# Shaping a minibinder for a MORN repeat protein

Target, a MORN repeat protein from Flavobacteriaceae (possibly one domain): MLMYSQHTQRFKNLTKVLEKTEVKTDTIFYSNDKPKFITVRTKFEYDGGIVKTNIGTTHVFYRNGRIARITQIDEFGNYLNEKLFDRKGNLTEERITTEIDNRAENIEDYLESESFGDFKKTINYYKFSRKTKSWYKYKEEFLNLINRKFEETQKVLNENGQIIEIKTKSYAE

Starting 66-residue minibinder: MSKRFSRFKFIIKKKNEKGEEEQATYTINYAGGFVKYFQSGAKLSDEEELKILAAADELIEELRKQ

The two are predicted to dock like this:
């Protein structure tokens, strides 16, 4: 995993001064005593108060004990890679962050506002084909958040991996 | 409100030792690929905070699937 290759130089410069002051691993259980949610919490202290986030690995489970989602998170709370599974253990979705940036000019703006965050992400979607009796990528999504403008590109693929449709949408806040 | 950006507020009303009403607010900001959260007001226990985080995680995943 190439966690630090995803951060821009601007992001690295901005967050250089941040220090974690507390790291806790926590588990919530279903009523049947099986794990439901496992995460790692941390906090950053600064003059304006305390900001908390999740880091490391978050595990989410189905009630039957099988994994539903694994989320890898960097030391600043940015989602890096995620894998989602159905109740039978099949991978159905994979989310990959390819760039993490932030336009805040100081650490206070970074900590207090979500408005300055920028990222690039790829999402792969898988389903079972009864024709080929195999799992295949049927959709690919590219998400860019740049300066509060959100761009989505969606590619639909057939069982042979050929692109059969492309859709692009843009949103602004 | 965009499904790519969400702010969730959990407001918990409780009474202090003197029977006076006090309030804790737990604000969770989701921005398409990261989560930050803030607590203000009355202190929450670790258990209370964790339950809020789990509930927020479910809500965020519902938004991400739309």
């Amino acid at each position: 995993m190439l966690m630090y290759s995803q951060h821009t130089q601007r992001f690295k410069n901005l967050t250089k001064v941040l220090e974690k002051t507390e790291v806790k691993t926590d588990t919530i259980f279903y009523s049947n005593d099986k794990p439901k949610f496992i995460t790692v919490r941390t906090k950053f202290e600064y003059d304006g108060g305390i900001v908390k986030t999740n880091i490391g690995t978050t595990h989410v489970f189905y009630r039957n004990g099988r994994i539903a989602r694994i989320t890898q998170i960097d030391e600043f709370g940015n989602y890096l890679n995620e894998k989602l599974f159905d109740r039978k253990g099949n991978l159905t979705e994979e989310r990959i962050t390819t760039e993490i940036d932030n336009r805040a000019e100081n650490i206070e703006d970074y900590l207090e506002s979500e408005s300055f965050g920028d990222f690039k992400k790829t999402i792969n979607y898988y389903k079972f084909s009864r024709k080929t009796k195999s799992w295949y990528k049927y959709k690919e999504e590219f998400l860019n958040l740049i300066n509060r403008k959100f761009e989505e590109t969606q590619k639909v693929l057939n069982e042979n991996g050929q692109i059969i449709e492309i859709k692009t949408k843009s949103y602004a806040e | 409100m965009s499904k790519r950006f969400s702010r969730f507020k959990f407001i918990i009303k409780k009474k202090n030792e003197k029977g006076e009403e006090e309030q804790a607010t737990y604000t969770i900001n989701y921005a398409g690929g990261f989560v930050k959260y803030f607590q203000s007001g009355a202190k929450l226990s670790d258990e209370e905070e964790l339950k809020i985080l789990a509930a927020a995680d479910e809500l965020i995943e519902e938004l991400r699937k739309q």

The site is mostly strand. The binder's third strand pairs with target K52 and T53, near target Y110, while its helix lies across target F37, R41 and R69.

Structures and effects on binding are all computed predictions, not measurements. Each step mutates the baseline, the best design so far. Mutated residues are the binder's, and the partners they contact are the target's.

## The strands and the middle of the helix

Step 1. F5 rests on L145 and E173, and Y37 on K52 and T53. What do F5K and Y37L do?

Result: Predicted binding is essentially unchanged, and the baseline stays. K5 has no stable partner, but L37 retains the backbone pairing with K52, which may matter more than the ring.

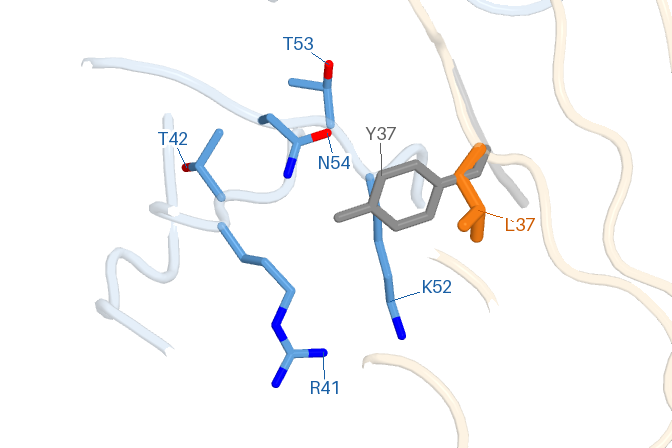
Y37L near target K52 and T53, with the old side chain gray, the new one orange and target residues blue. Throughout, dashed lines are the polar contacts of just the one model drawn; the text goes by what most predictions agree on, which may be fewer bonds.

Step 2. K36 touches V51 and hydrogen-bonds to the Y110 and S113 backbone; E49 forms salt bridges with R41 and K52. How do K36L and E49M fare?

Result: Predicted binding is reduced. L36 touches only V51, and M49 only K52. Losing either set of polar bonds could be responsible.

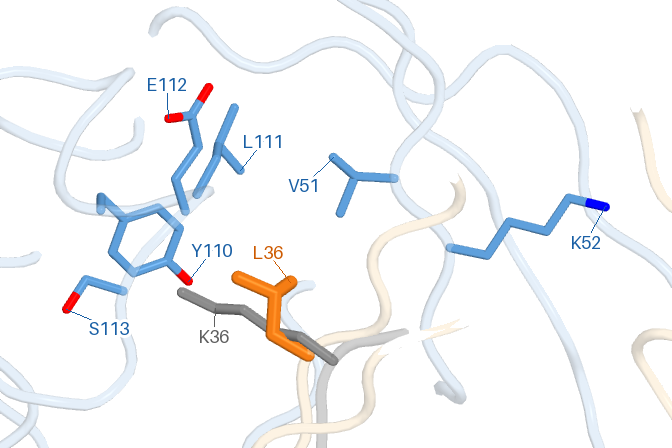
K36L beside target V51, Y110 and S113.

Step 3. A31 meets E114, and L53 meets R41. What follows from A31V and L53I?

Result: Predicted binding is improved, and both mutations enter the baseline. V31 still meets E114, while I53 reaches F37 as well as R41. Snugger packing by the branched side chains is plausible, though neither is tested alone.

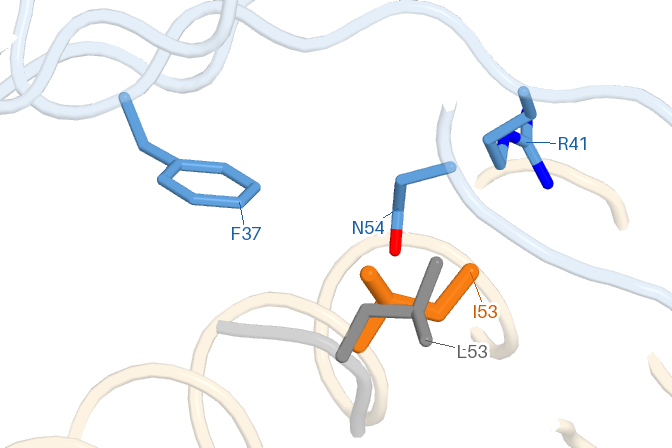
L53I beside target F37 and R41.

Step 4. D46 pairs with K24, E49 with R41 and K52, and E58 with target K36. What about D46E, E49D and E58D?

Result: These are expected to hurt. E46 adds R41 and D49 keeps both bridges, but the shorter D58 hardly reaches its lysine. Length seems to matter even when charge is preserved.

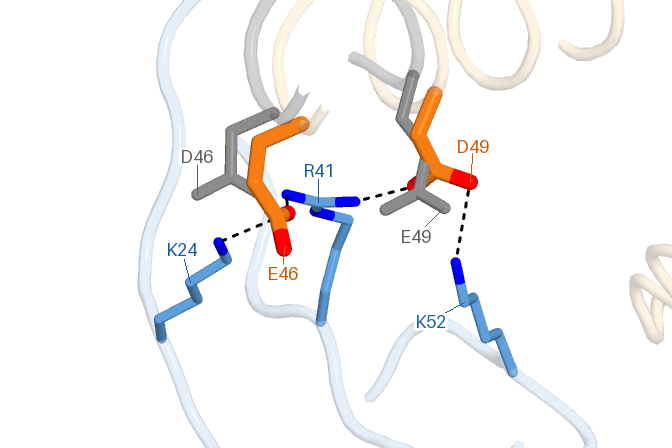
E49D and D46E with target K24, R41 and K52.

Step 5. Beside those acids at 46 and 49, L50 lies on D26 and I28. What happens with D46N, E49G and L50F?

Result: Predicted binding is greatly reduced, and the binder shifts. N46 bonds to E22 and K43, G49 only grazes K52, and F50 meets E22, R41 and K52. Lost salt bridges and added bulk may both displace the helix.

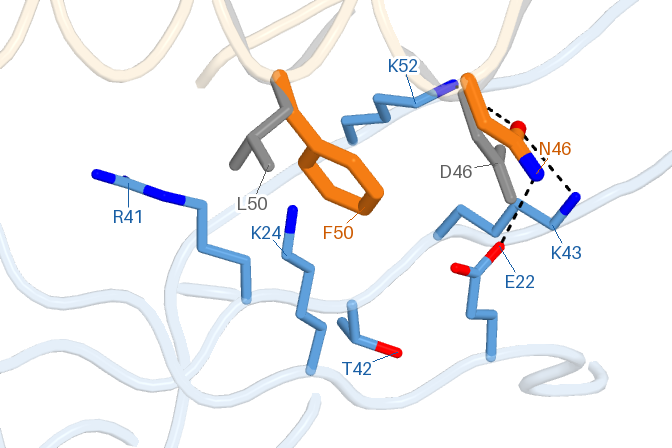
L50F and D46N, superposed near target E22, K24, R41 and K43.

## The third strand and its neighbours

Step 6. G32 skims F119 and K121, K36 contacts V51, Y110 and L111, and Y37 lies along K52 to N54. How do G32K, K36W and Y37L compare?

Result: Predicted binding is reduced. K32 skims F119, W36 has no lasting contact, and L37 loses the K52 pairing. Since L37 is tolerated in step 1, the other two are likelier causes.

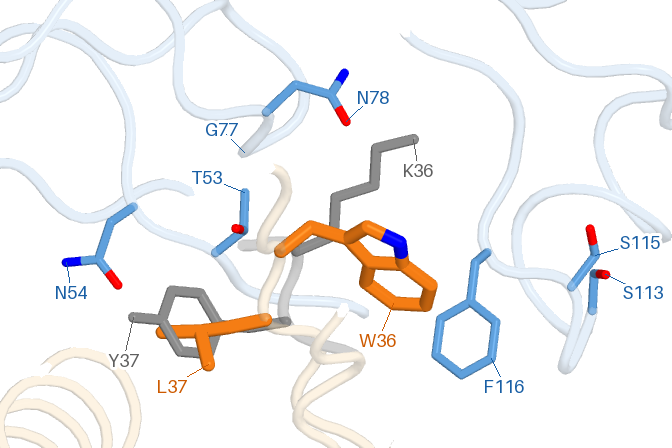
K36W and Y37L, superposed near target T53, N54 and S113.

Step 7. K36 bonds to the Y110 backbone, while D57 touches F37 and pairs with R69. What do K36W and D57Y bring?

Result: The pair is expected to hurt. W36 lies against V51, Y110 and L111, and Y57 touches F37 and T39 and bonds to N54. These contacts apparently cannot replace the lost backbone bond and salt bridge.

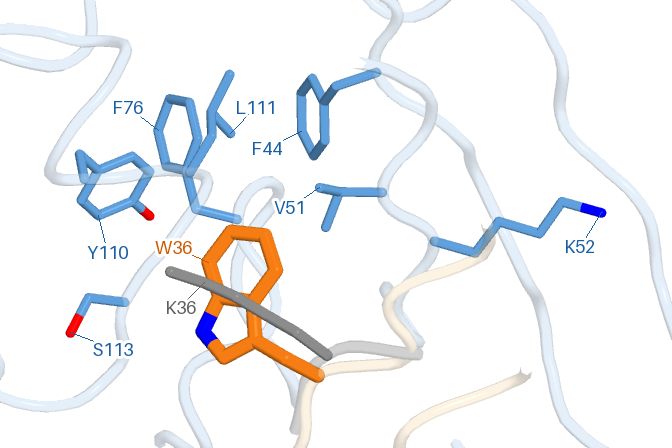
K36W among target V51, Y110 and L111.

Step 8. V31 touches E114, Y37 spans K52 to N54, and I53 meets F37 and R41. What about V31P, Y37V and I53L?

Result: Predicted binding is reduced. P31 leaves E114, V37 holds only K52, and L53 only F37. Proline also lacks a backbone hydrogen-bond donor and may distort the second strand.

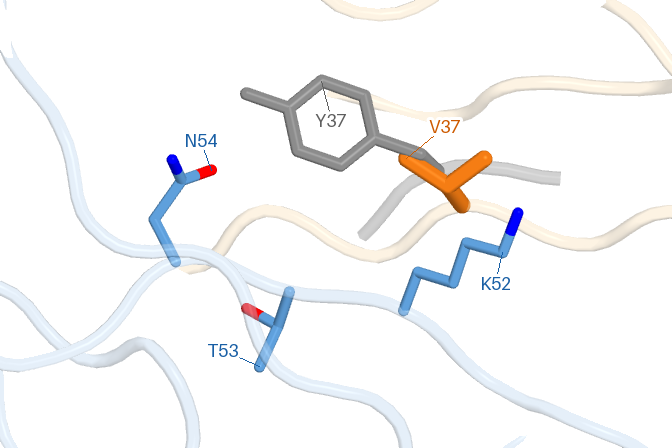
Y37V beside target K52, T53 and N54.

Step 9. G33 pairs with the Y79 backbone; R64 touches Y79 and R95 and bridges to E82. What do G33Q and R64D change?

Result: They are expected to hurt. Q33 keeps the pairing and adds F119. D64 bridges to R95 but leaves Y79 and sits near E82, so the charge reversal may just exchange one repulsion for another.

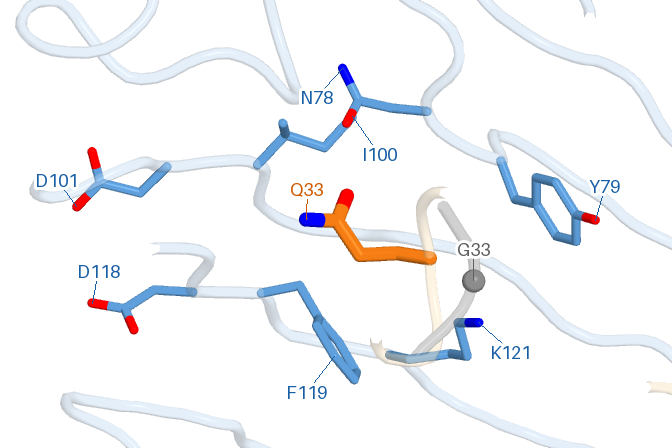
G33Q near target Y79 and F119.

Step 10. V35 bonds through its backbone to T53 and touches Y79, as R64 does; K65 brushes L84 and R95. How do V35Y, R64A and K65R fare?

Result: Predicted binding is reduced. Y35 gains no partners, and R65 only brushes L84. A64 gives up Y79 and E82, a plausible cost that echoes step 9.

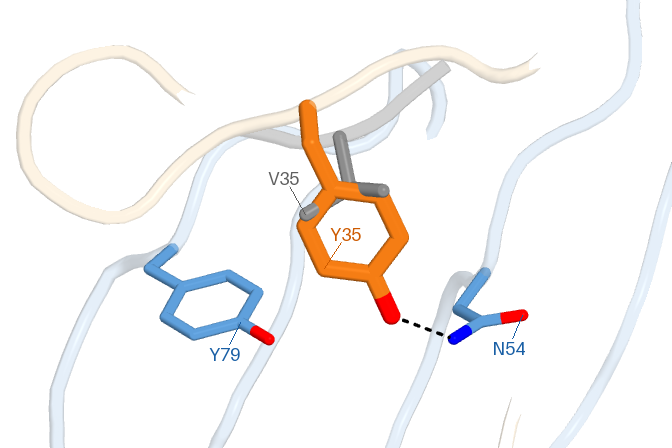
V35Y beside target N54 and Y79.

Step 11. G32 sits near F119 and K121, and Y37 pairs with K52. What comes of G32L and Y37Q?

Result: Predicted binding is greatly reduced, with no reliable placement of the binder and so no contacts to interpret. The loop may need glycine's flexibility, which would also fit step 6.

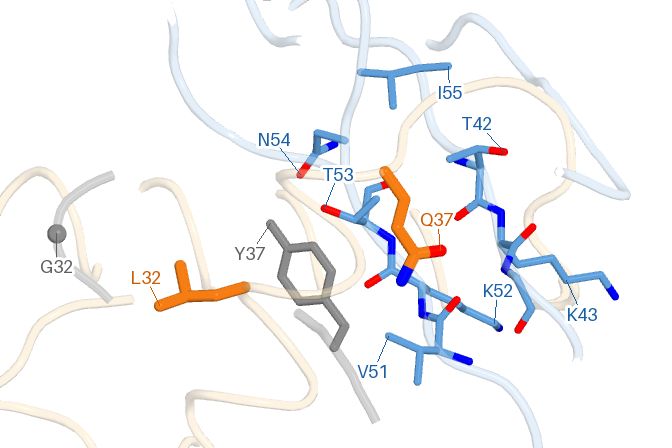
Y37Q and G32L, superposed near target K52, T53 and N54.

Step 12. K36 contacts V51, Y110 and L111; L50 covers D26 and I28; I53 meets F37 and R41. What about K36P, L50F and I53R?

Result: These are expected to hurt badly, and the binder's position is uncertain. Proline could disrupt the strand, phenylalanine could crowd the helix, and arginine could repel R41.

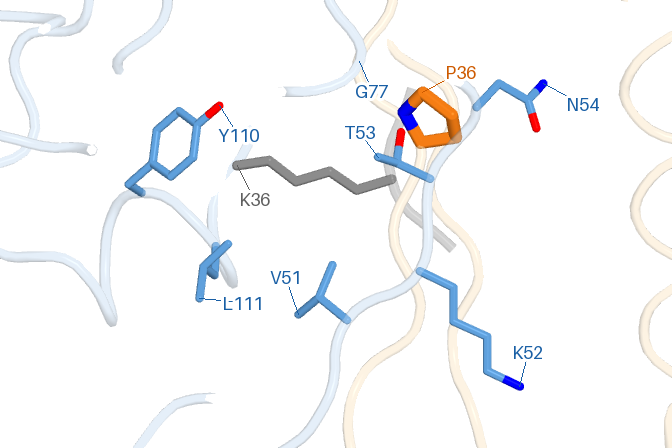
K36P near target V51, Y110 and L111.

## The helix end by target R69 and R95

Step 13. F38 touches V51, while E61 bridges to R69 and R95 despite nearby E82. What do F38V and E61W do?

Result: Predicted binding is reduced. V38 loses V51, and W61 spreads over R69, E82, L84 and R95. The ring's surface probably cannot make up for the salt bridges.

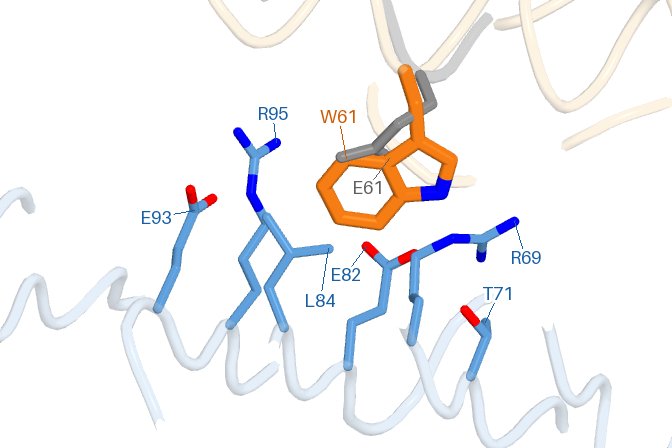
E61W among target R69, E82, L84 and R95.

Step 14. Y26 grazes K52, E49 pairs with R41 and K52, and E61 with R69 and R95. How do Y26H, E49D and E61Y compare?

Result: This set is expected to hurt. H26 has no steady partner, D49 retains its bridges, and Y61 hydrogen-bonds to R69 and E82. Again, the arginines seem to prefer an acid.

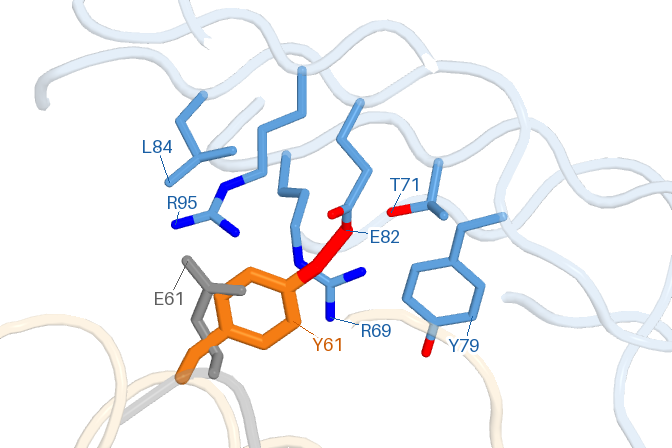
E61Y among target R69, E82 and R95.

## The strand beside target G77 and Y110

Step 15. E22 has no steady contact, F34 rests on G77 and N78, and V35 meets T53 and Y79. What follows from E22V, F34R and V35I?

Result: Predicted binding is improved, and all three join the baseline. V22 still has no partner. R34 keeps its position's contacts and adds hydrogen bonds to Y110 and the S113 backbone. I35 adds packing on N54 and backbone pairing with G77. Together they probably anchor the strand more firmly.

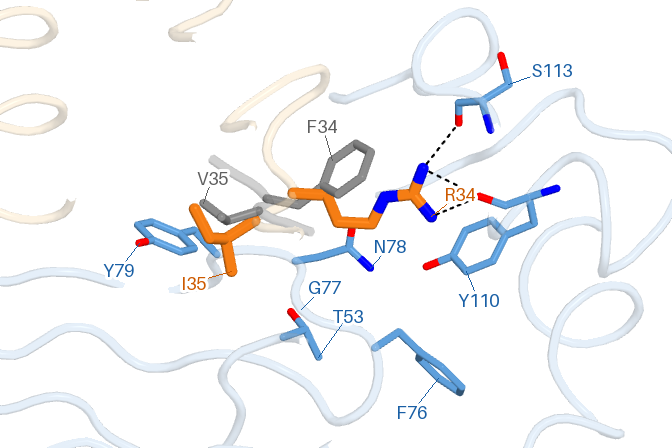
F34R and V35I near target G77, Y79, Y110 and S113.

Step 16. K36 now touches V51, bonds to the L111 backbone and bridges to E114; Y37 meets K52 and T53, and A54 meets F37. What about K36Q, Y37E and A54V?

Result: Predicted binding is greatly reduced. Q36 bonds to Y110 and L111 but loses the bridge, E37 trades T53 for R41, and V54 adds I28. Binder I35 loses its G77 pairing, suggesting a less well seated strand.

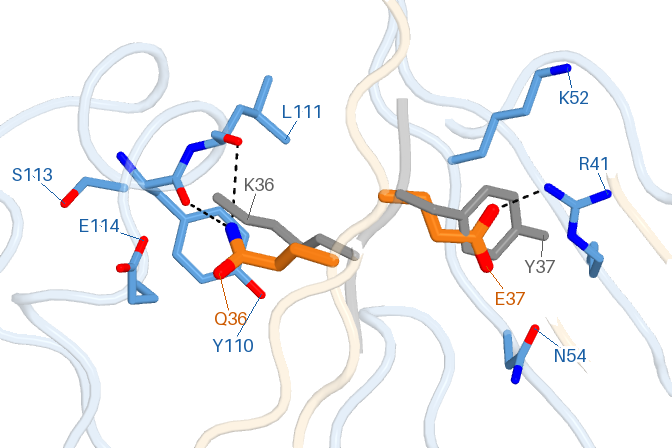
K36Q and Y37E near target R41, K52, L111 and E114.

Step 17. From the same contacts at K36 and A54, what do K36N and A54N do?

Result: Predicted binding is about unchanged, so the baseline stands. N36 touches only V51, while N54 meets I28 and F37. The lysine may be dispensable with binder R34 present, or the new helix contact may compensate.

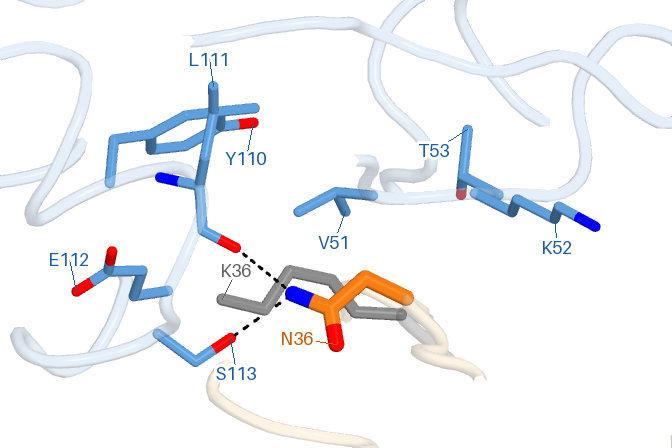
K36N near target V51, Y110 and L111.

Step 18. R34 bonds to Y110 and S113, K36 bridges to E114, and Y37 pairs with K52. What happens with R34E, K36R and Y37R?

Result: They are expected to hurt greatly, and the binder moves. E34 turns to K121, R36 to G77 and N78, and R37 to Y110 and S113, with both arginines bridging to E114. The strand appears to slip out of register, losing its K52 pairing.

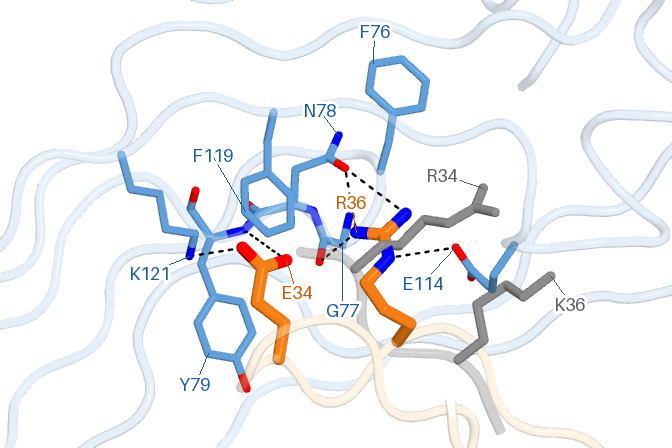
K36R and R34E near target N78, E114 and K121.

## What this target wants

The best design comes from step 15, carries E22V, A31V, F34R, V35I and L53I, and has far better predicted binding than the start: MSKRFSRFKFIIKKKNEKGEEVQATYTINYVGGRIKYFQSGAKLSDEEELKIIAAADELIEELRKQ

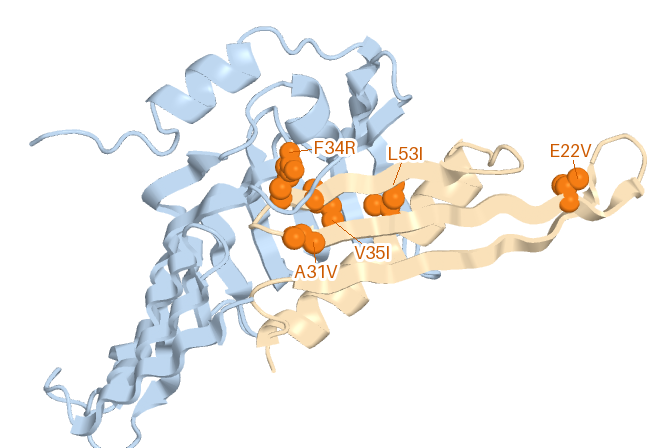
The final complex, with the target pale blue, the binder pale orange and the changed side chains as orange spheres.

The predictions favor a binder whose positions 33 to 37 pair with the backbone of target Y79, G77 and K52. Arginine at 34 supplies hydrogen bonds to target Y110 and S113, with isoleucine beside it at 35 and valine at 31. Lysine at 36 and tyrosine at 37 serve well, though asparagine and leucine, respectively, are each tolerated in one setting.

Along the helix, they favor aliphatic L50 and I53 against the target's I28 and F37 patch, acids at 46, 49, 57 and 61 facing its lysines and arginines, and R64 by target Y79 and E82.

They disfavor designs with strand prolines, replacements for G32, large rings at 36, 50, 57 or 61, or reversed charge at 34 or 64. Because mutations always come in groups here, these single-position preferences remain inferences.